Researcher: The target is the Toprim domain of recombination protein RecR from Azoarcus sp.

Target sequence: ATLCVVEMPADLAMIEQTQSYNGLYYVLMGRLSPLDGVGPRELGLERLIARATDGEVKEVILATNFTNEGEATAHTVATLLGARGVKVSRISRGVP

Starting minibinder sequence: NLEAEIYAEYFKYRVKQFLRSDGFYDVELKSVTYRKDGNTVTIKLVYNDFTVTLTNDDGSVSATVTRPISPRLYRRFRNLARIL

Modeller: All the structures and outcomes discussed here are computed, and none has been measured.

Researcher: The first trial is I83L, in the binder's second helix. What happens?

Modeller: It is predicted to be tolerated, with no real gain, so the starting design remains the baseline. Isoleucine and leucine both only graze target L35. Elsewhere, binder Y34 meets target P34 and binder L84 meets target L35, while binder I6 loses target T76.

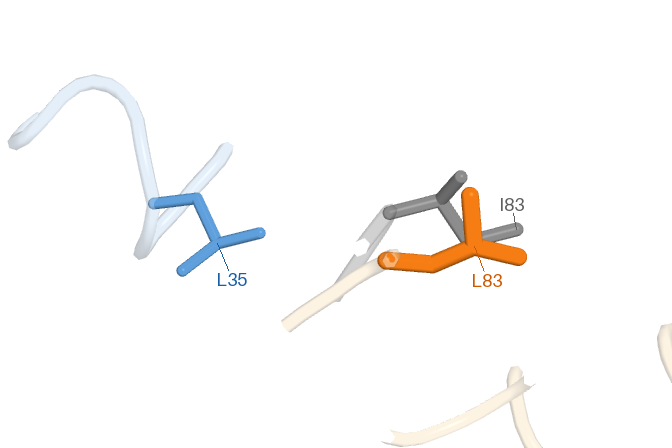
I83L beside target L35, with the old side chain in gray, the new one in orange and the target in blue. These views use one predicted model apiece and draw its polar contacts as dashes; a bond that most other predictions lack is treated as absent in the text.

Researcher: What about E28K, in a binder loop?

Modeller: Predicted binding is about the same, and the baseline stands. Neither glutamate nor lysine keeps a contact with the target, which probably explains why reversing the charge matters so little.

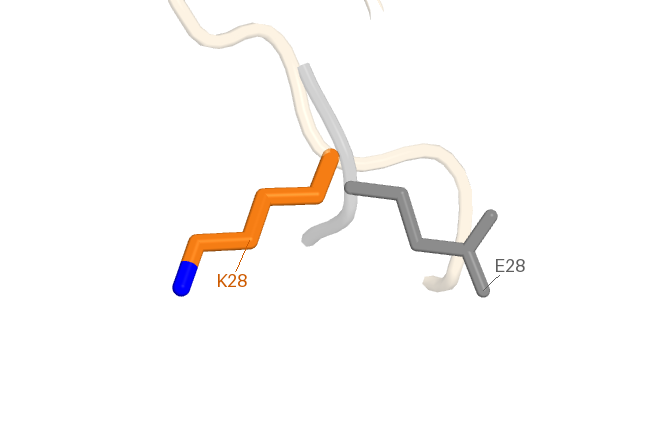
E28K, with no target residue near enough to be drawn.

Researcher: How does P68K/I83V fare?

Modeller: It comes out slightly ahead in the prediction and becomes the baseline. Binder loop position 68 has no lasting target contact either way, and V83 only brushes target L35, as isoleucine did. Binder Y34 gains target P34, but that also happened in both earlier trials without benefit. The contacts don't explain this small gain, and neither substitution can be credited alone.

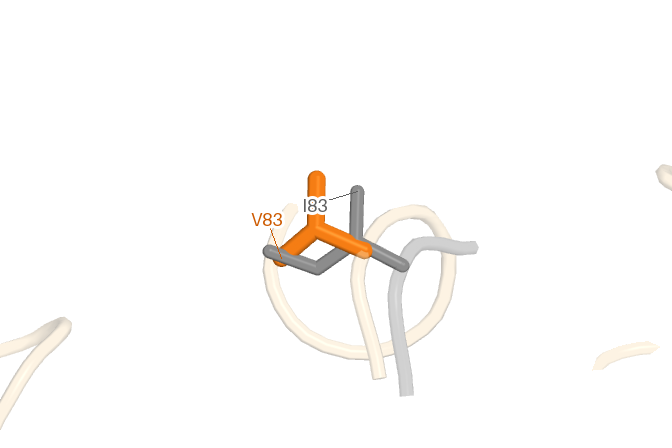
I83V, with no target residue within drawing distance.

Researcher: And E9V, in the binder's first helix?

Modeller: The modelled interaction is essentially unchanged, so E9 stays. The glutamate hydrogen-bonds to target H75 and rests against target H75, T76 and T79. Valine keeps both threonine contacts but gives up the histidine. A more hydrophobic side chain may roughly make up for the lost hydrogen bond.

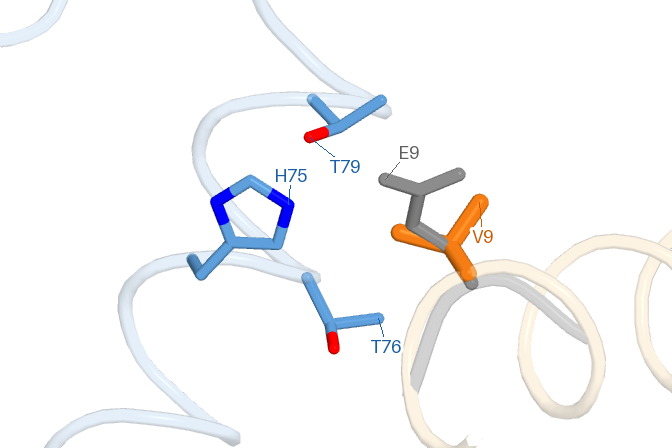
E9V with target H75, T76 and T79.

Researcher: Further along that helix, what does R14M do?

Modeller: The design is predicted to bind far more tightly, and it becomes the baseline. Arginine lay against target E69 and A72, forming a salt bridge with E69. Methionine instead meets target P34, whose nonpolar ring suits a flexible hydrophobic side chain.

The binder also shifts on the target. Binder Y7 leaves target P34 and hydrogen-bonds to the backbone of target R41, and binder I6 reaches target E46. Binder E3 leaves target P40 and approaches the like-charged E46, while binder E9 loses its hydrogen bond to target H75. The gain may owe as much to this new seating as to the methionine's own contact.

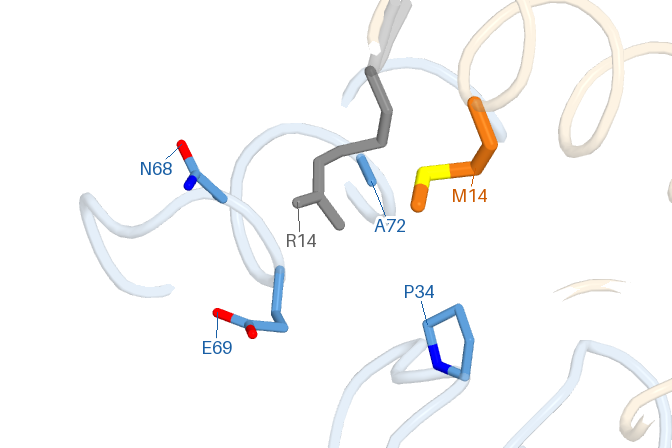
R14M with target P34, N68, E69 and A72.

Researcher: What does E9V do on this baseline?

Modeller: Here it is predicted to be advantageous, and it is carried forward. In the shifted arrangement, glutamate touches target T79 and L80 and has no hydrogen bond to lose. Valine keeps those contacts and adds target T76, while binder E5 settles against target L80. A compact nonpolar side chain plausibly suits the leucine and the threonine methyl groups. The same substitution can thus fare differently once the binder has moved.

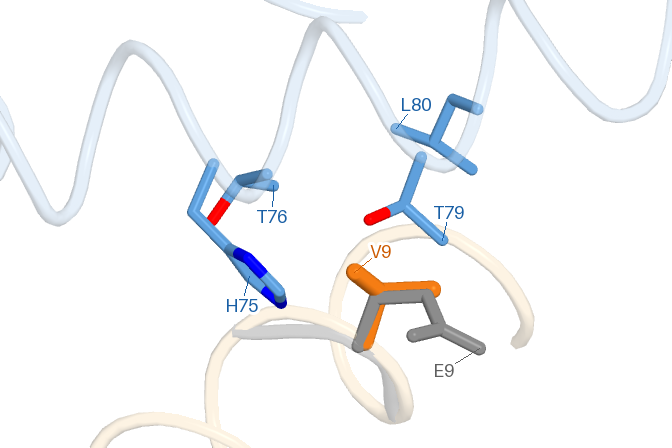
E9V with target H75, T76, T79 and L80.

Researcher: What comes of Y13L/M14D, both in the first helix?

Modeller: That makes a poorer predicted binder, and it is set aside. Leucine at binder position 13 keeps the tyrosine's contacts with target A72 and H75. Aspartate at 14 only skims target P34 and A72, where methionine sat firmly against P34. A short, charged side chain probably suits that proline poorly, though the two substitutions aren't separated. New hydrogen bonds from binder R82 to the backbone of target P34 and L35 don't rescue the pair.

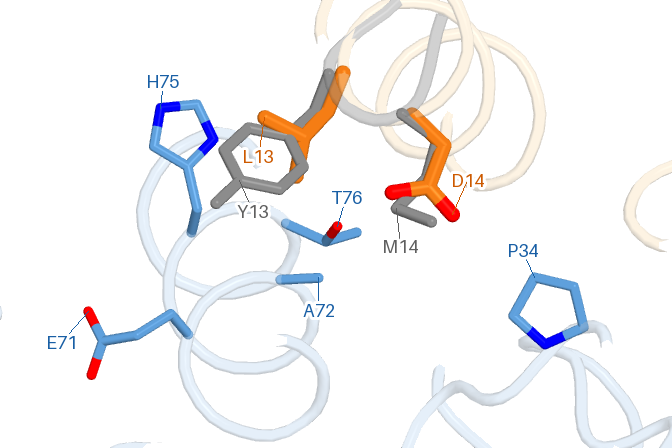
Y13L/M14D with target P34, E71, A72, H75 and T76.

Researcher: And V61P, in the binder's fourth strand?

Modeller: It comes out level in the prediction and isn't kept. Proline can disrupt a strand's hydrogen bonding, but no cost to modelled binding appears here, and neither residue steadily engages the target.

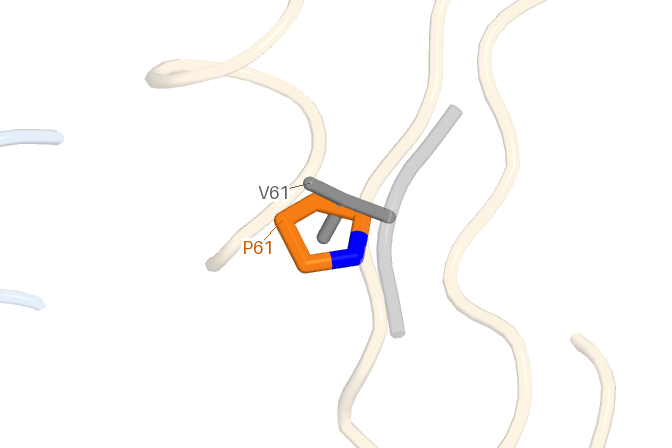
V61P, with no target residue close enough to show.

Researcher: How about E5S/V9Y, in the first helix?

Modeller: The modelled interaction gets weaker, so the baseline holds. Binder E5 lay against target L80 and formed a salt bridge with target R84, whereas serine loses the bridge and hardly reaches the leucine. Tyrosine at 9 retains target T79 and L80 but loses T76. Target R41 also loses its salt bridge with binder E3 and its packing with binder Y7. Either substitution, or both, could be responsible.

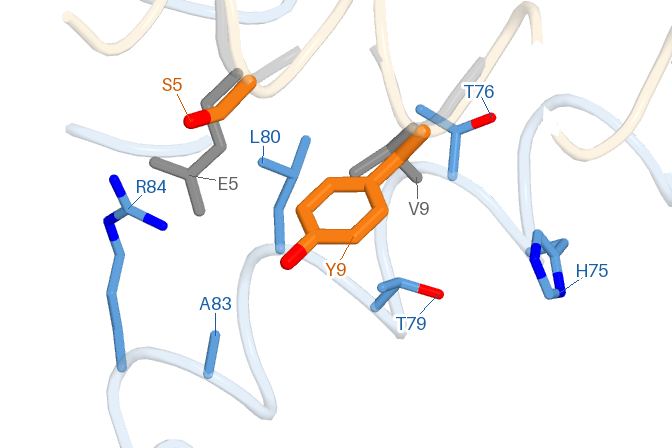
E5S/V9Y with target H75, T76, T79, L80, A83 and R84.

Researcher: What does Y7W do in the same helix?

Modeller: It is predicted to bind far more weakly and is dropped. The tyrosine rests on target P40 and R41 and hydrogen-bonds to both the backbone and side chain of R41. Tryptophan loses those bonds and lies against target L32, P34, V38, G39 and P40. The binder shifts, its E3 losing the salt bridge to target R41 and its L2 losing target I49. Spreading a larger ring over the loop apparently cannot replace those interactions.

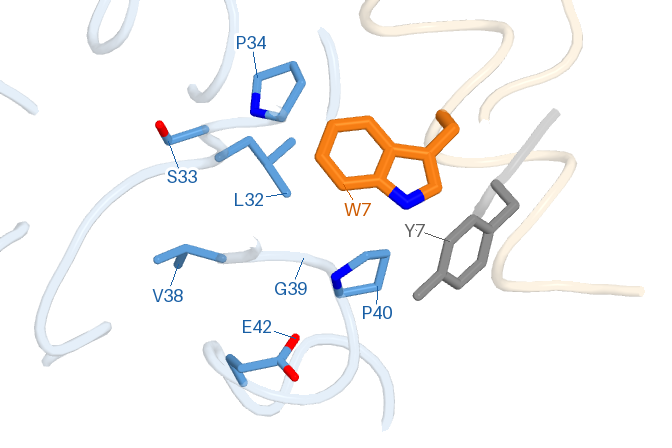
Y7W with target L32, S33, P34, V38, G39, P40 and E42.

Researcher: And E5Y on its own?

Modeller: It comes out behind in the prediction, so E5 stays. Tyrosine keeps target L80 and adds target A83, but gives up the salt bridge to target R84. Binder L2 also loses target I49. Both replacements at position 5 remove the charge, suggesting that pairing with R84 is worth more than extra packing.

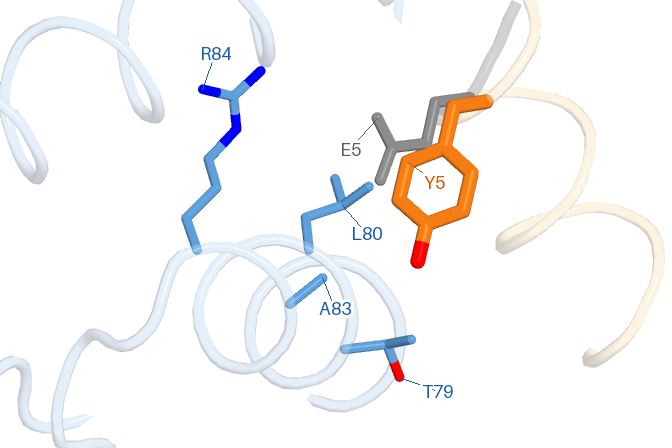
E5Y with target T79, L80, A83 and R84.

Researcher: What happens with Y7F/N79I, one substitution in each helix?

Modeller: The pair is predicted to be severely damaging and isn't adopted. Phenylalanine still sits against target P40 and R41, but it lacks the hydroxyl, and the hydrogen bonds to R41 disappear. Isoleucine at binder position 79 presses against target P34 and L35, which asparagine only grazed. The missing hydroxyl is a likely cause, consistent with Y7W, although N79I may contribute.

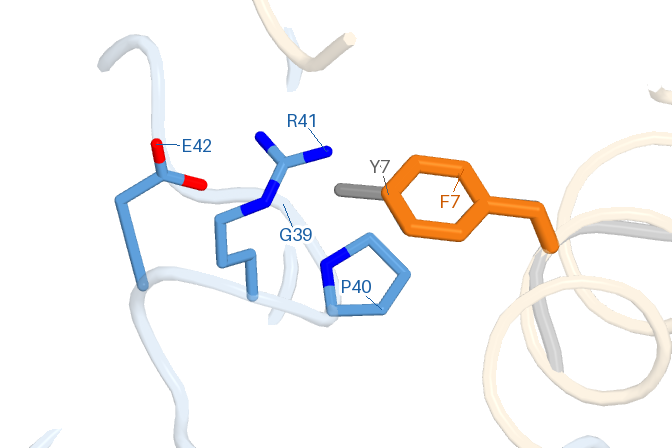
Y7F with target G39, P40, R41 and E42.

Researcher: And Y7E/K36Y, which also changes the first strand?

Modeller: This is a much poorer predicted binder, and the baseline is retained. Glutamate at 7 touches only target P40 and, despite its charge, forms no salt bridge with target R41. Replacing binder K36 removes a positive charge near that arginine, and the new tyrosine meets target D36 and G37. The binder shifts, however, with its E3 losing the R41 salt bridge and its M14 and L80 losing target P34. The substitutions aren't isolated, but every variant at position 7 has lost the hydrogen bonds to R41.

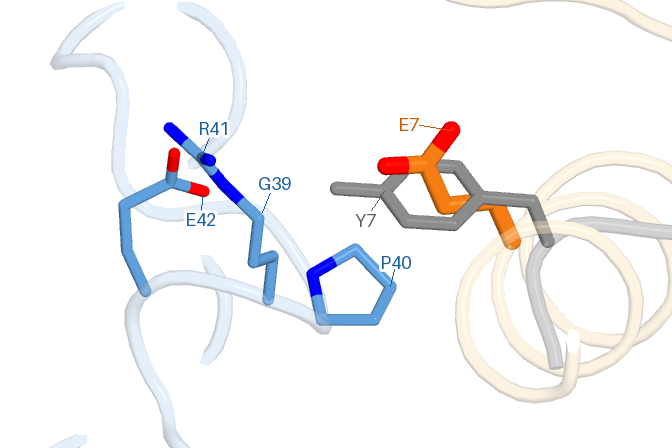
Y7E with target G39, P40, R41 and E42.

Researcher: What about K44T, in the binder's second strand?

Modeller: Predicted binding hardly moves, so K44 remains. Neither side chain has a persistent target contact. Binder R82 gains hydrogen bonds to the backbone of target P34 and L35, without evident benefit.

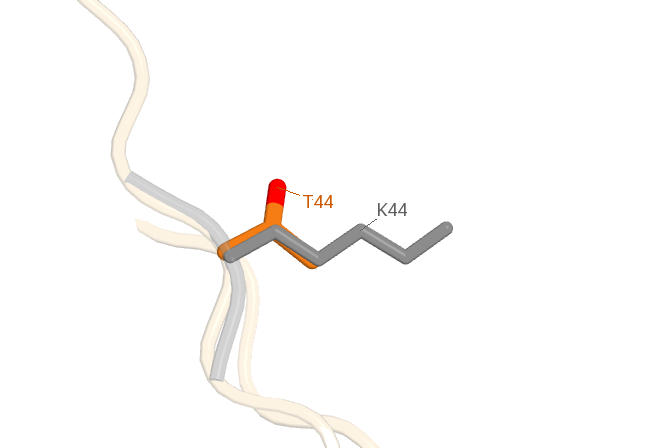
K44T, with no target residue near enough to appear.

Researcher: How does V9E/F24L turn out?

Modeller: It is predicted to be tolerated, about even with the baseline, and isn't carried forward. Glutamate at 9 keeps target T79 and L80 but loses T76, and binder E5 slips off target L80. Binder loop position 24 has no stable target contact either way. Undoing E9V might be expected to cost something, and the contacts don't explain why it doesn't here. F24L complicates the comparison, but valine's advantage deserves some caution.

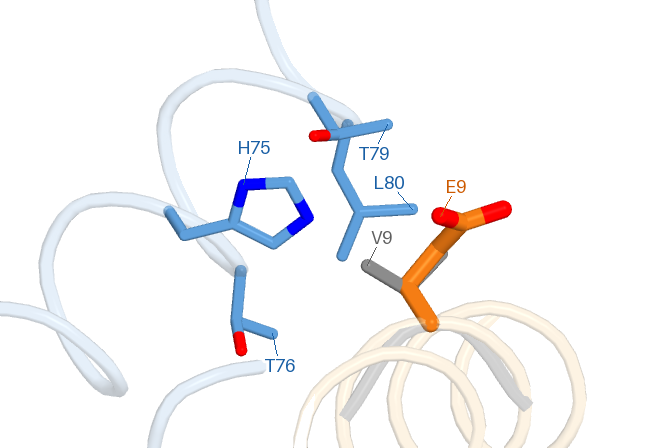
V9E with target H75, T76, T79 and L80.

Researcher: And L19F, in the first helix?

Modeller: The modelled interaction stays much the same, and so the baseline is kept. Although this helix supplies most of the interface, neither leucine nor phenylalanine at 19 holds a contact with the target.

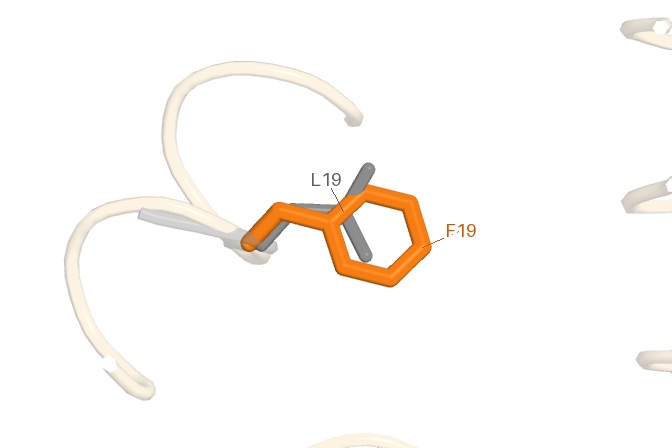
L19F, with no target residue in drawing range.

Researcher: Which design is best overall?

Modeller: The one carrying E9V/R14M/P68K/I83V. It is predicted to bind far more tightly than the starting design, and its interface is modelled with confidence.

Final sequence: NLEAEIYAVYFKYMVKQFLRSDGFYDVELKSVTYRKDGNTVTIKLVYNDFTVTLTNDDGSVSATVTRKISPRLYRRFRNLARVL

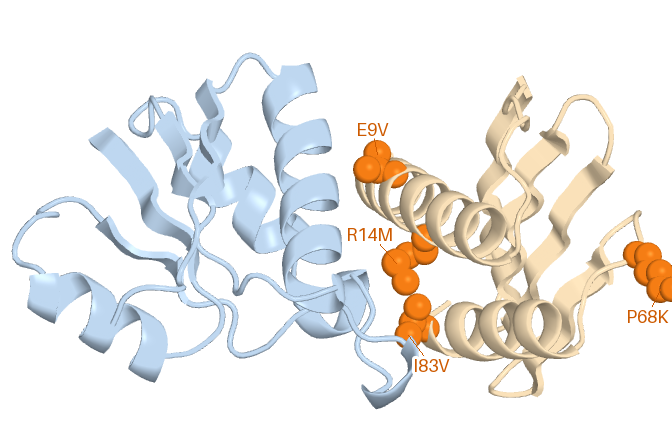
The whole final complex, with the target in pale blue, the binder in pale orange and the side chains changed by E9V/R14M/P68K/I83V as orange spheres.

Researcher: What does this target want from a binder?

Modeller: The predictions favor a first helix that combines nonpolar packing with a few well-placed polar groups. The clearest preferences are methionine at 14, against target P34, and tyrosine at 7, resting on target P40 and hydrogen-bonding to R41. Glutamate is favored at 5, opposite target R84. More tentatively, valine suits position 9 beside target T76, T79 and L80 once M14 is present.

Other binder residues support the interface, though their preferences aren't isolated. L2 and I6 offer aliphatic surface to target I49, L45 and L80, and E3 pairs with target R41. The ring of Y10 covers target L32 and P40, and that of Y13 covers target A72 and H75. From the second helix, binder L80 and V83 meet target P34 and G37 through G39, respectively.

The predictions argue against giving up the hydrogen bonds at 7 or the salt bridge at 5, even for extra packing. Aspartate at 14 and tyrosine at 9 are also suspect, though each appears only in a pair. Single substitutions away from the interface offer little predicted gain.